# Side-chain changes in a nanobody against a DUF982 protein

The target was a DUF982 domain-containing protein from Rhodobacterales. Its site spanned helices and adjoining loops, mixing hydrophobic side chains with charged ones.

Target sequence: MSIVSRTDAMVECALELLLHDAGPKMDVVKILVNRWPEATGLQLMVALIGAANAIEQVYAVGSPARLDADRAIRRAVLLSLDLYALESRGISPARGRDLLAFWGEEASEAGSDSP

Starting nanobody: QVQLVESGGGLVQAGGSLRLSCAASGRTFSRRAIAWFRQAPGKEREFVAAVNVLLDTDYADSVKGRFTISRDNAKNTVFLQMNSLKPEDTAVYYCAAGKGFYDSIDESDYAYWGQGTQVTVSS

Modelled complex:
Amino acid sequence: MSIVSRTDAMVECALELLLHDAGPKMDVVKILVNRWPEATGLQLMVALIGAANAIEQVYAVGSPARLDADRAIRRAVLLSLDLYALESRGISPARGRDLLAFWGEEASEAGSDSP
Amino acid sequence: QVQLVESGGGLVQAGGSLRLSCAASGRTFSRRAIAWFRQAPGKEREFVAAVNVLLDTDYADSVKGRFTISRDNAKNTVFLQMNSLKPEDTAVYYCAAGKGFYDSIDESDYAYWGQGTQVTVSS
Repeated sequence: MSIVSRTDAMVECALELLLHDAGPKMDVVKILVNRWPEATGLQLMVALIGAANAIEQVYAVGSPARLDADRAIRRAVLLSLDLYALESRGISPARGRDLLAFWGEEASEAGSDSP
Repeated sequence: QVQLVESGGGLVQAGGSLRLSCAASGRTFSRRAIAWFRQAPGKEREFVAAVNVLLDTDYADSVKGRFTISRDNAKNTVFLQMNSLKPEDTAVYYCAAGKGFYDSIDESDYAYWGQGTQVTVSS
């Protein structure tokens, strides 16, 4: 499977999730990283932003779909910040599995709150 | 290492209000997602509310419209304003902080936890 084909599949998946299932219990990012744990953080961001942009082209401002697209963009911003954190640890490219490990990591000495 | 200390719990009559505070130690508080979870006796711990660094908020359906989460990065504190309290809200409330910026309703995504504060709502 080529990188382009994976990215296209991820965009289609994200679009379907944003159009058909919204609310605090749906986490499109967690669904994508669990389904494509080998996808890079950049591919994941392209999927989120690509799906949000596709919705913006079709749906009216204020519609549920547009609200979900706006939320997806803000989640992409949060994701980019965690990707920067992984990169600073030498994980490049960071992948979906690296995000899952980072988020689920138990508090440890590596989790110390240093300046 | 981040330490979280909850306060503001207590006994209140149904229909009343309480404001919980979560004070955090450490310099990276402003870079973390913060959430409240609660656990009633004999039940699994459940998500209540979260706030991220962009000030987006999420709420469990059971508290939406009654509870408000907010954060004050200057004071390293997160608040949970609880209005129109019901006996079903009786629980130990926990403040939790994520490893990074990404917030979640899944408790396994939170690395740091306070000891909890008891909220009891009498009928």

All structures and binding effects described here, however plausible, were computed rather than measured. Numbering runs sequentially along each chain and follows no antibody scheme.

In the starting model, the nanobody's CDR2 loop lay against target R71, R74, V77 and L78. Its CDR3 loop reached target L81, D82 and W103 and formed salt bridges with target K30, R75 and E105. Each design was compared with the baseline, meaning the best design up to that point.

## Y102->K, I105->G and Y110->W

With Y102->K, I105->G and Y110->W in CDR3, predicted binding was far weaker. Binder Y102 had hydrogen-bonded to target D27 and R75 and rested against V29, L78 and W103, while the other two residues only grazed the target. The variant could not be placed reliably. Position 102 had the most to lose, but the three effects could not be separated.

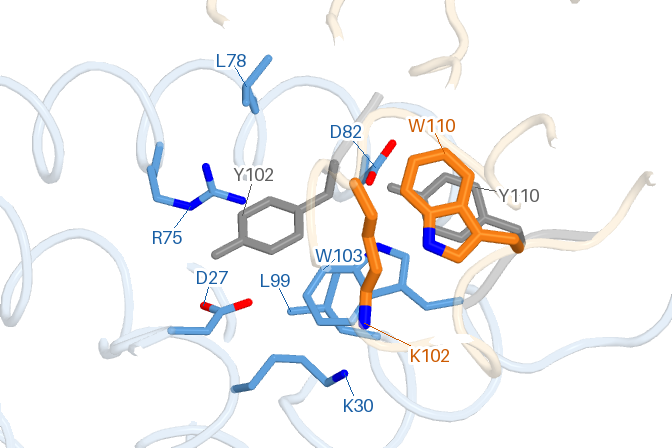
Y102->K and Y110->W are laid onto the earlier pose near target D27, R75 and W103, with old side chains gray, new ones orange and target residues blue. Dashes in these pictures mark polar contacts in a single prediction; the description keeps to bonds found in a majority of the models.

## G26->R, T28->I and N52->G

Combining G26->R, T28->I and N52->G ranked far worse and left the pose uncertain. Binder G26 and T28, in CDR1, had made no lasting contact, whereas N52, in CDR2, had leaned on target L78. Glycine may have removed that support, or the CDR1 changes may have acted indirectly.

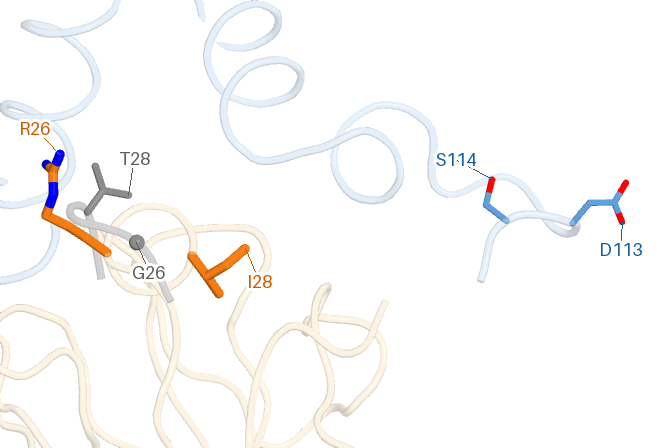
G26->R and T28->I are shown with target D113 and S114.

## D56->Y

The single CDR2 change D56->Y was computed to be strongly unfavorable. The aspartate had lain against target R74 and formed a salt bridge with it. No dependable pose emerged for tyrosine, but a bulky, neutral ring cannot replace that charge pairing, which suggested that an acid suited this position.

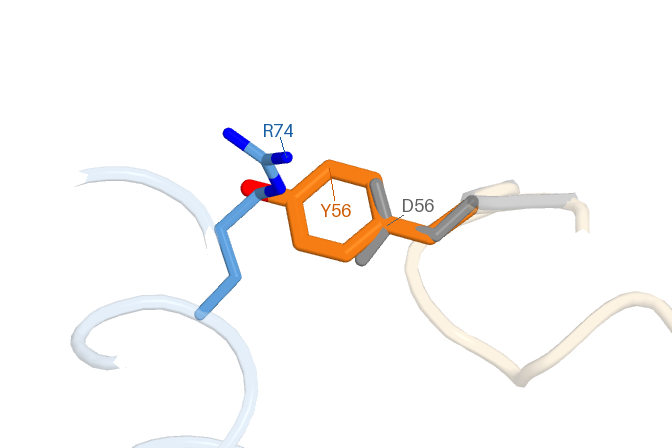
D56->Y is overlaid on the earlier pose beside target R74.

## F101->W

By the model, F101->W in CDR3 made the nanobody less likely to bind. The phenylalanine had packed against target L81 and D82, with its backbone hydrogen-bonded to D82. Tryptophan's double ring may have been too large for this spot, although the new pose was too uncertain to confirm crowding.

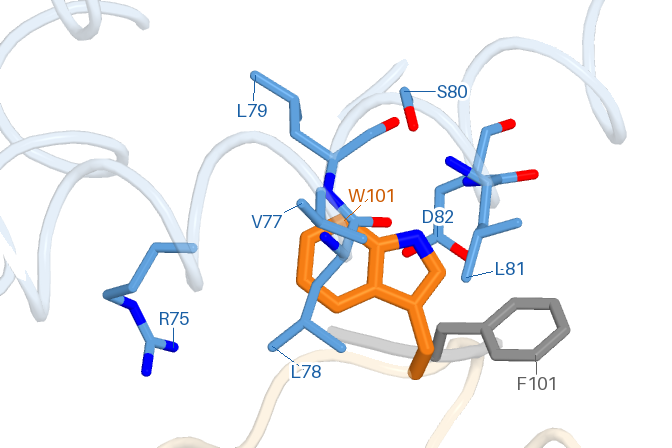
F101->W is laid onto the earlier pose near target L78, L81 and D82.

## G26->T, Y102->R, S108->R and Y112->F

The design carrying G26->T, Y102->R, S108->R and Y112->F ranked much worse. Besides the well-connected binder Y102, it replaced Y112, which had rested on target A107, and two residues with little or no contact. Without a trustworthy pose, the loss could not be assigned to either arginine or to any other change.

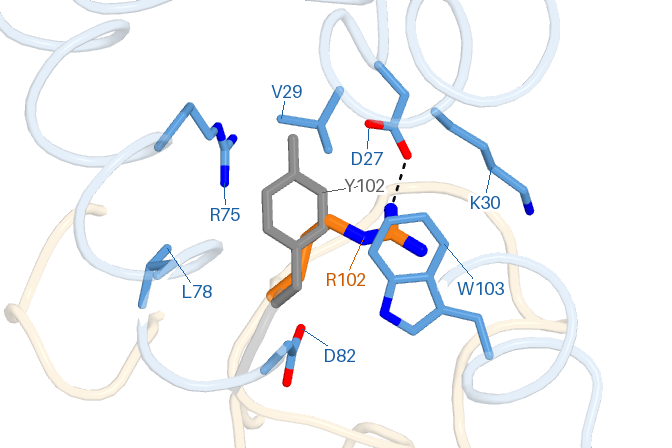
Y102->R is shown among target D27, V29, R75, L78 and W103.

## R27->Y, T28->K, Y59->R and G100->A

Predicted binding became much weaker after R27->Y, T28->K, Y59->R and G100->A. Of these binder residues, only G100 had reached the target, brushing D82 and F102, and no clear pose was found afterward. Contacts did not explain the result. A change in loop shape was possible, since glycine permits backbone angles that alanine disfavors.

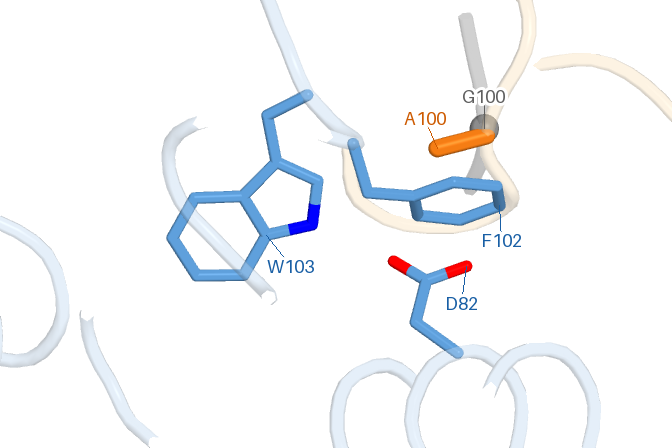
G100->A appears beside target D82, F102 and W103.

## L54->R, K99->Y and A111->L

Together, L54->R, K99->Y and A111->L were computed to be highly unfavorable, with no reliable placement. Binder L54 had packed against target R74, V77 and L78, so arginine there may have met repulsion from R74. Replacing binder K99 also removed the charge that had paired with target E105. Binder A111 had hardly touched the target, though its change could not be ruled out.

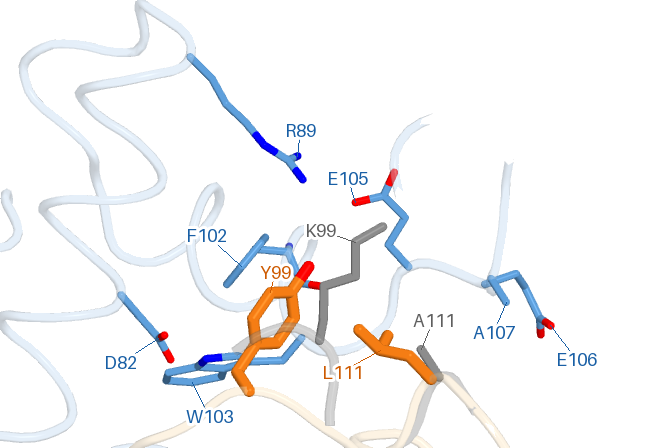
K99->Y and A111->L are overlaid on the earlier pose near target R89, F102, E105 and A107.

## N52->F, A111->V and Y112->L

A nanobody with N52->F, A111->V and Y112->L was far less likely to bind, by the model. Binder N52 had contacted target L78, while binder A111 and Y112 had sat near target A107. Phenylalanine might have crowded the helix, but the pose was unresolved. The starting nanobody remained the baseline.

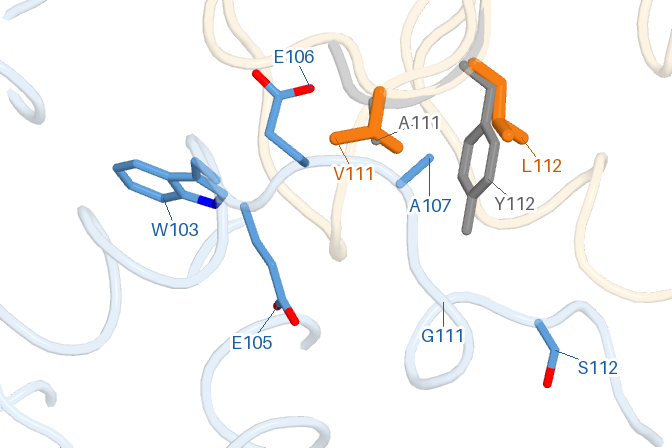
Y112->L and A111->V are laid onto the earlier pose near target W103, E105 and A107.

## Y102->L

On its own, Y102->L in CDR3 made predicted binding stronger and became the baseline. Leucine gave up the tyrosine's hydrogen bonds to target D27 and R75, along with its packing on those residues and V29. It kept contact with target L78 and W103, added L79, and preserved the backbone hydrogen bond to D82.

The tyrosine's hydroxyl therefore appeared dispensable. A polar group must shed water to enter an interface, so its hydrogen bonds can bring little net gain. A compact aliphatic side chain may have fitted these hydrophobic neighbors more easily.

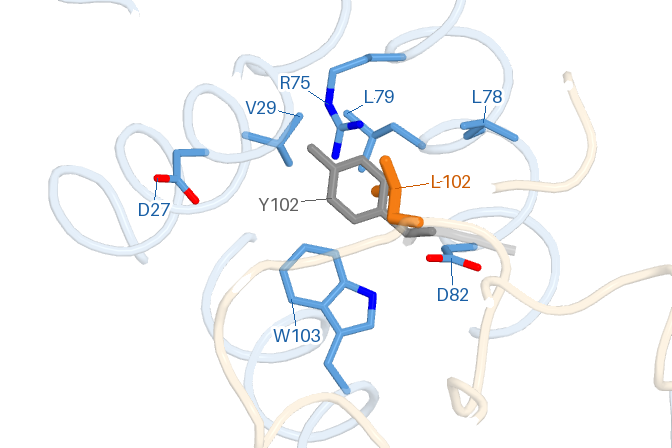
Y102->L is shown with target D27, R75, L78, L79, D82 and W103.

## K99->R

The CDR3 change K99->R ranked about the same as the new baseline and was not kept. Like lysine, arginine formed a salt bridge with target E105, touched F102 and sat near the positive R89. Its added packing against target E105 brought no evident advantage.

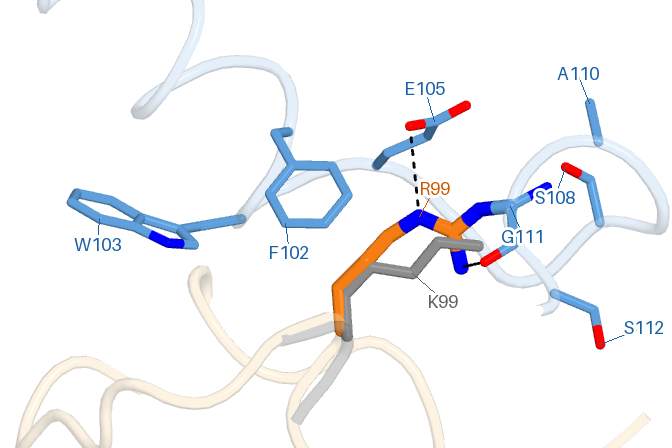
K99->R appears with target F102, W103 and E105.

## D56->E, K99->R, L102->R and S108->K

Predicted binding was essentially unchanged by D56->E, K99->R, L102->R and S108->K, so the baseline stood. Binder E56 preserved the salt bridge to target R74, binder R99 added a hydrogen bond to the backbone of target F102, and binder K108 stayed peripheral.

Binder R102 exchanged packing on target L78 and L79 for a salt bridge with D27, close to the positive K30. It retained contact with target W103 and the backbone bond to D82. A positive side chain could thus be accommodated here, at least in this combination, perhaps because gains offset losses.

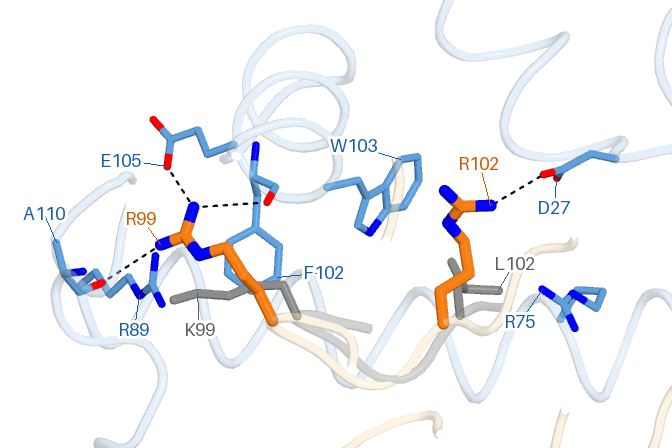
K99->R and L102->R are shown with target D27, F102, W103 and E105.

## F101->Y, S108->K and D109->G

The CDR3 changes F101->Y, S108->K and D109->G were computed to be favorable, and all three were carried forward. Binder Y101 kept the phenylalanine's contacts with target L78, L81 and D82, while binder K108 only skimmed target W103.

Glycine at 109 lost the salt bridge to target K30. Meanwhile, binder S104 settled against that lysine and hydrogen-bonded to target D27, and binder L102 reached target V29. A more flexible loop may have seated itself better, but no single change could be credited.

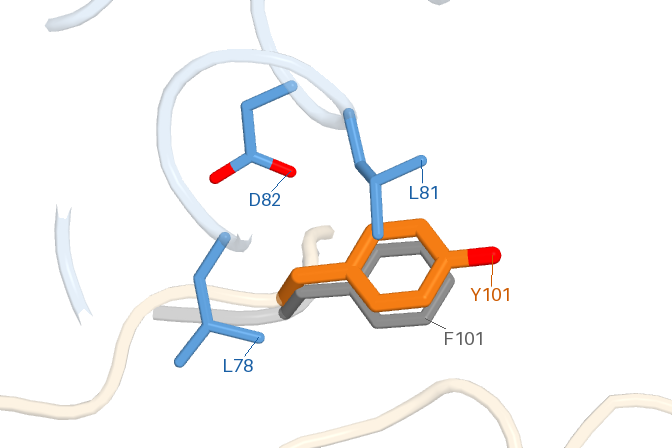
F101->Y is shown against target L78, L81 and D82.

## D58->Y, D103->W, S104->Y and A111->H

Introducing D58->Y, D103->W, S104->Y and A111->H left the nanobody much less likely to bind, by the model. Binder D58 and D103 had formed salt bridges with target R71 and R75, respectively, and binder S104 had bonded to target D27. Binder A111 had been marginal. Replacing small polar groups with large rings plausibly cost both charge pairing and fit, though no convincing pose was available to check.

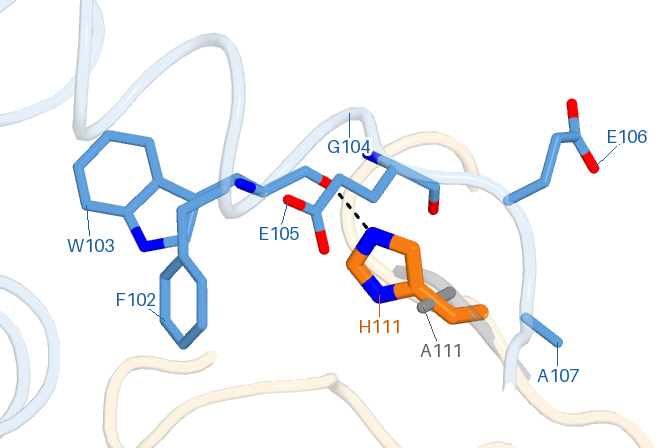
A111->H appears near target F102, W103, E105 and A107.

## T57->I, D58->M and G109->P

With T57->I, D58->M and G109->P, the design ranked worse and was set aside. The pose shifted, and target R71 lost its salt bridges to binder D56 and D58 as well as its hydrogen bond to the backbone of binder T57.

Binder M58 now touched target P24, binder P109 met target W103, and binder D61 paired with target K25. These new contacts apparently did not make up for the polar network around target R71.

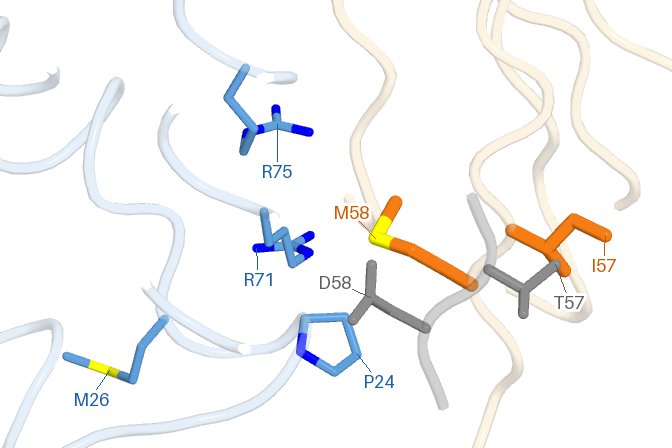
D58->M and T57->I are shown with target P24, M26, R71 and R75.

## L55->G, G98->T, K99->R and I105->V

After L55->G, G98->T, K99->R and I105->V, predicted binding was stronger, and this design became the baseline. Binder R99 hydrogen-bonded to the backbone of target F102, no longer pairing with E105 or lying near the like-charged R89. Binder V105 kept its contact with target M26 and its backbone bond to D27, but lost P24. Binder L102 traded target L79 for K30.

Binder positions 55 and 98 had no stable contact before or after, so any contribution was probably through loop shape. Because K99->R alone had been neutral on an earlier baseline, it could not take the credit.

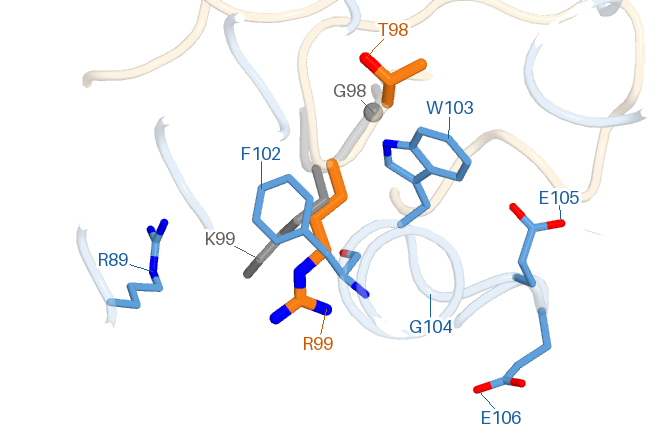
K99->R and G98->T appear with target R89, F102 and E105.

## T28->S

The CDR1 change T28->S was computed to be roughly neutral and was not adopted. Neither threonine nor serine engaged the target consistently, as might be expected of a mild substitution away from the interface.

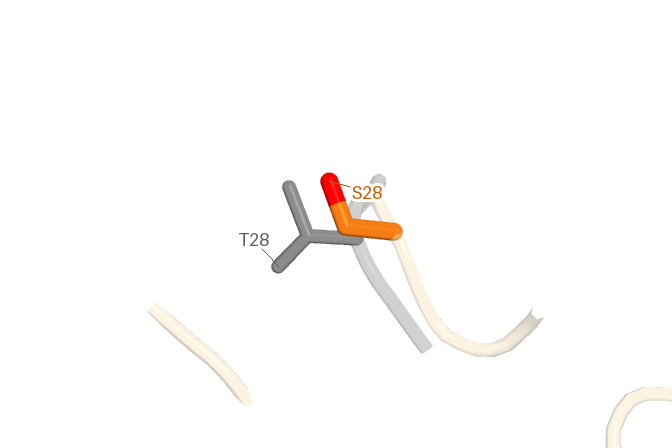
T28->S is shown with no target residue close enough to draw.

## The best design and what the target favored

The best design carried L55->G, G98->T, K99->R, F101->Y, Y102->L, I105->V, S108->K and D109->G. It ranked far better than the start, and its interface was predicted with confidence.

Final nanobody: QVQLVESGGGLVQAGGSLRLSCAASGRTFSRRAIAWFRQAPGKEREFVAAVNVLGDTDYADSVKGRFTISRDNAKNTVFLQMNSLKPEDTAVYYCAATRGYLDSVDEKGYAYWGQGTQVTVSS

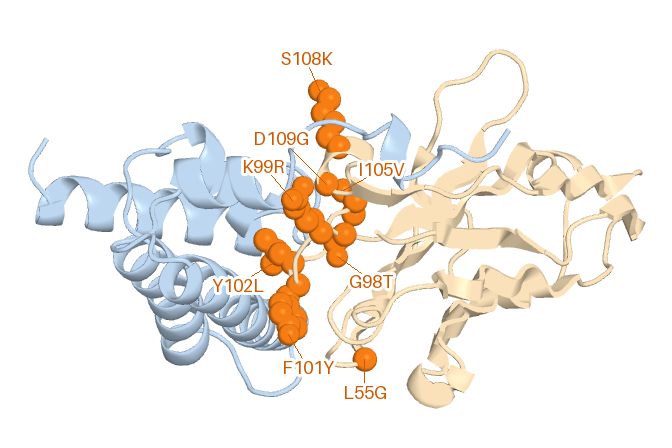
The whole final complex shows the target in pale blue and the binder in pale orange, with side chains that differ from the start as orange spheres.

The predictions favored a hydrophobic center at binder positions 101 and 102, both anchored by backbone hydrogen bonds to target D82. A single aromatic ring suited 101, against target L78 and L81. Leucine suited 102, among target V29, K30, L78 and W103, and was the only improvement isolated as a single change.

Beside that center, the predictions favored acids facing the target's arginines. Binder D56 paired with target R71 and R74, binder D58 with target R71 and R75, and binder D103 with target R75. Binder N52 and L54 covered target L78, while modest side chains at binder 104 and 105 met target D27 and M26. Binder position 99 accepted lysine or arginine near target F102.

The clearest changes to avoid were tyrosine at binder 56 and tryptophan at 101, each computed to be unfavorable alone. With less certainty, since the evidence came from combined changes, the predictions also argued against removing the acids at binder 58 and 103, replacing N52, or putting a positive charge at 54.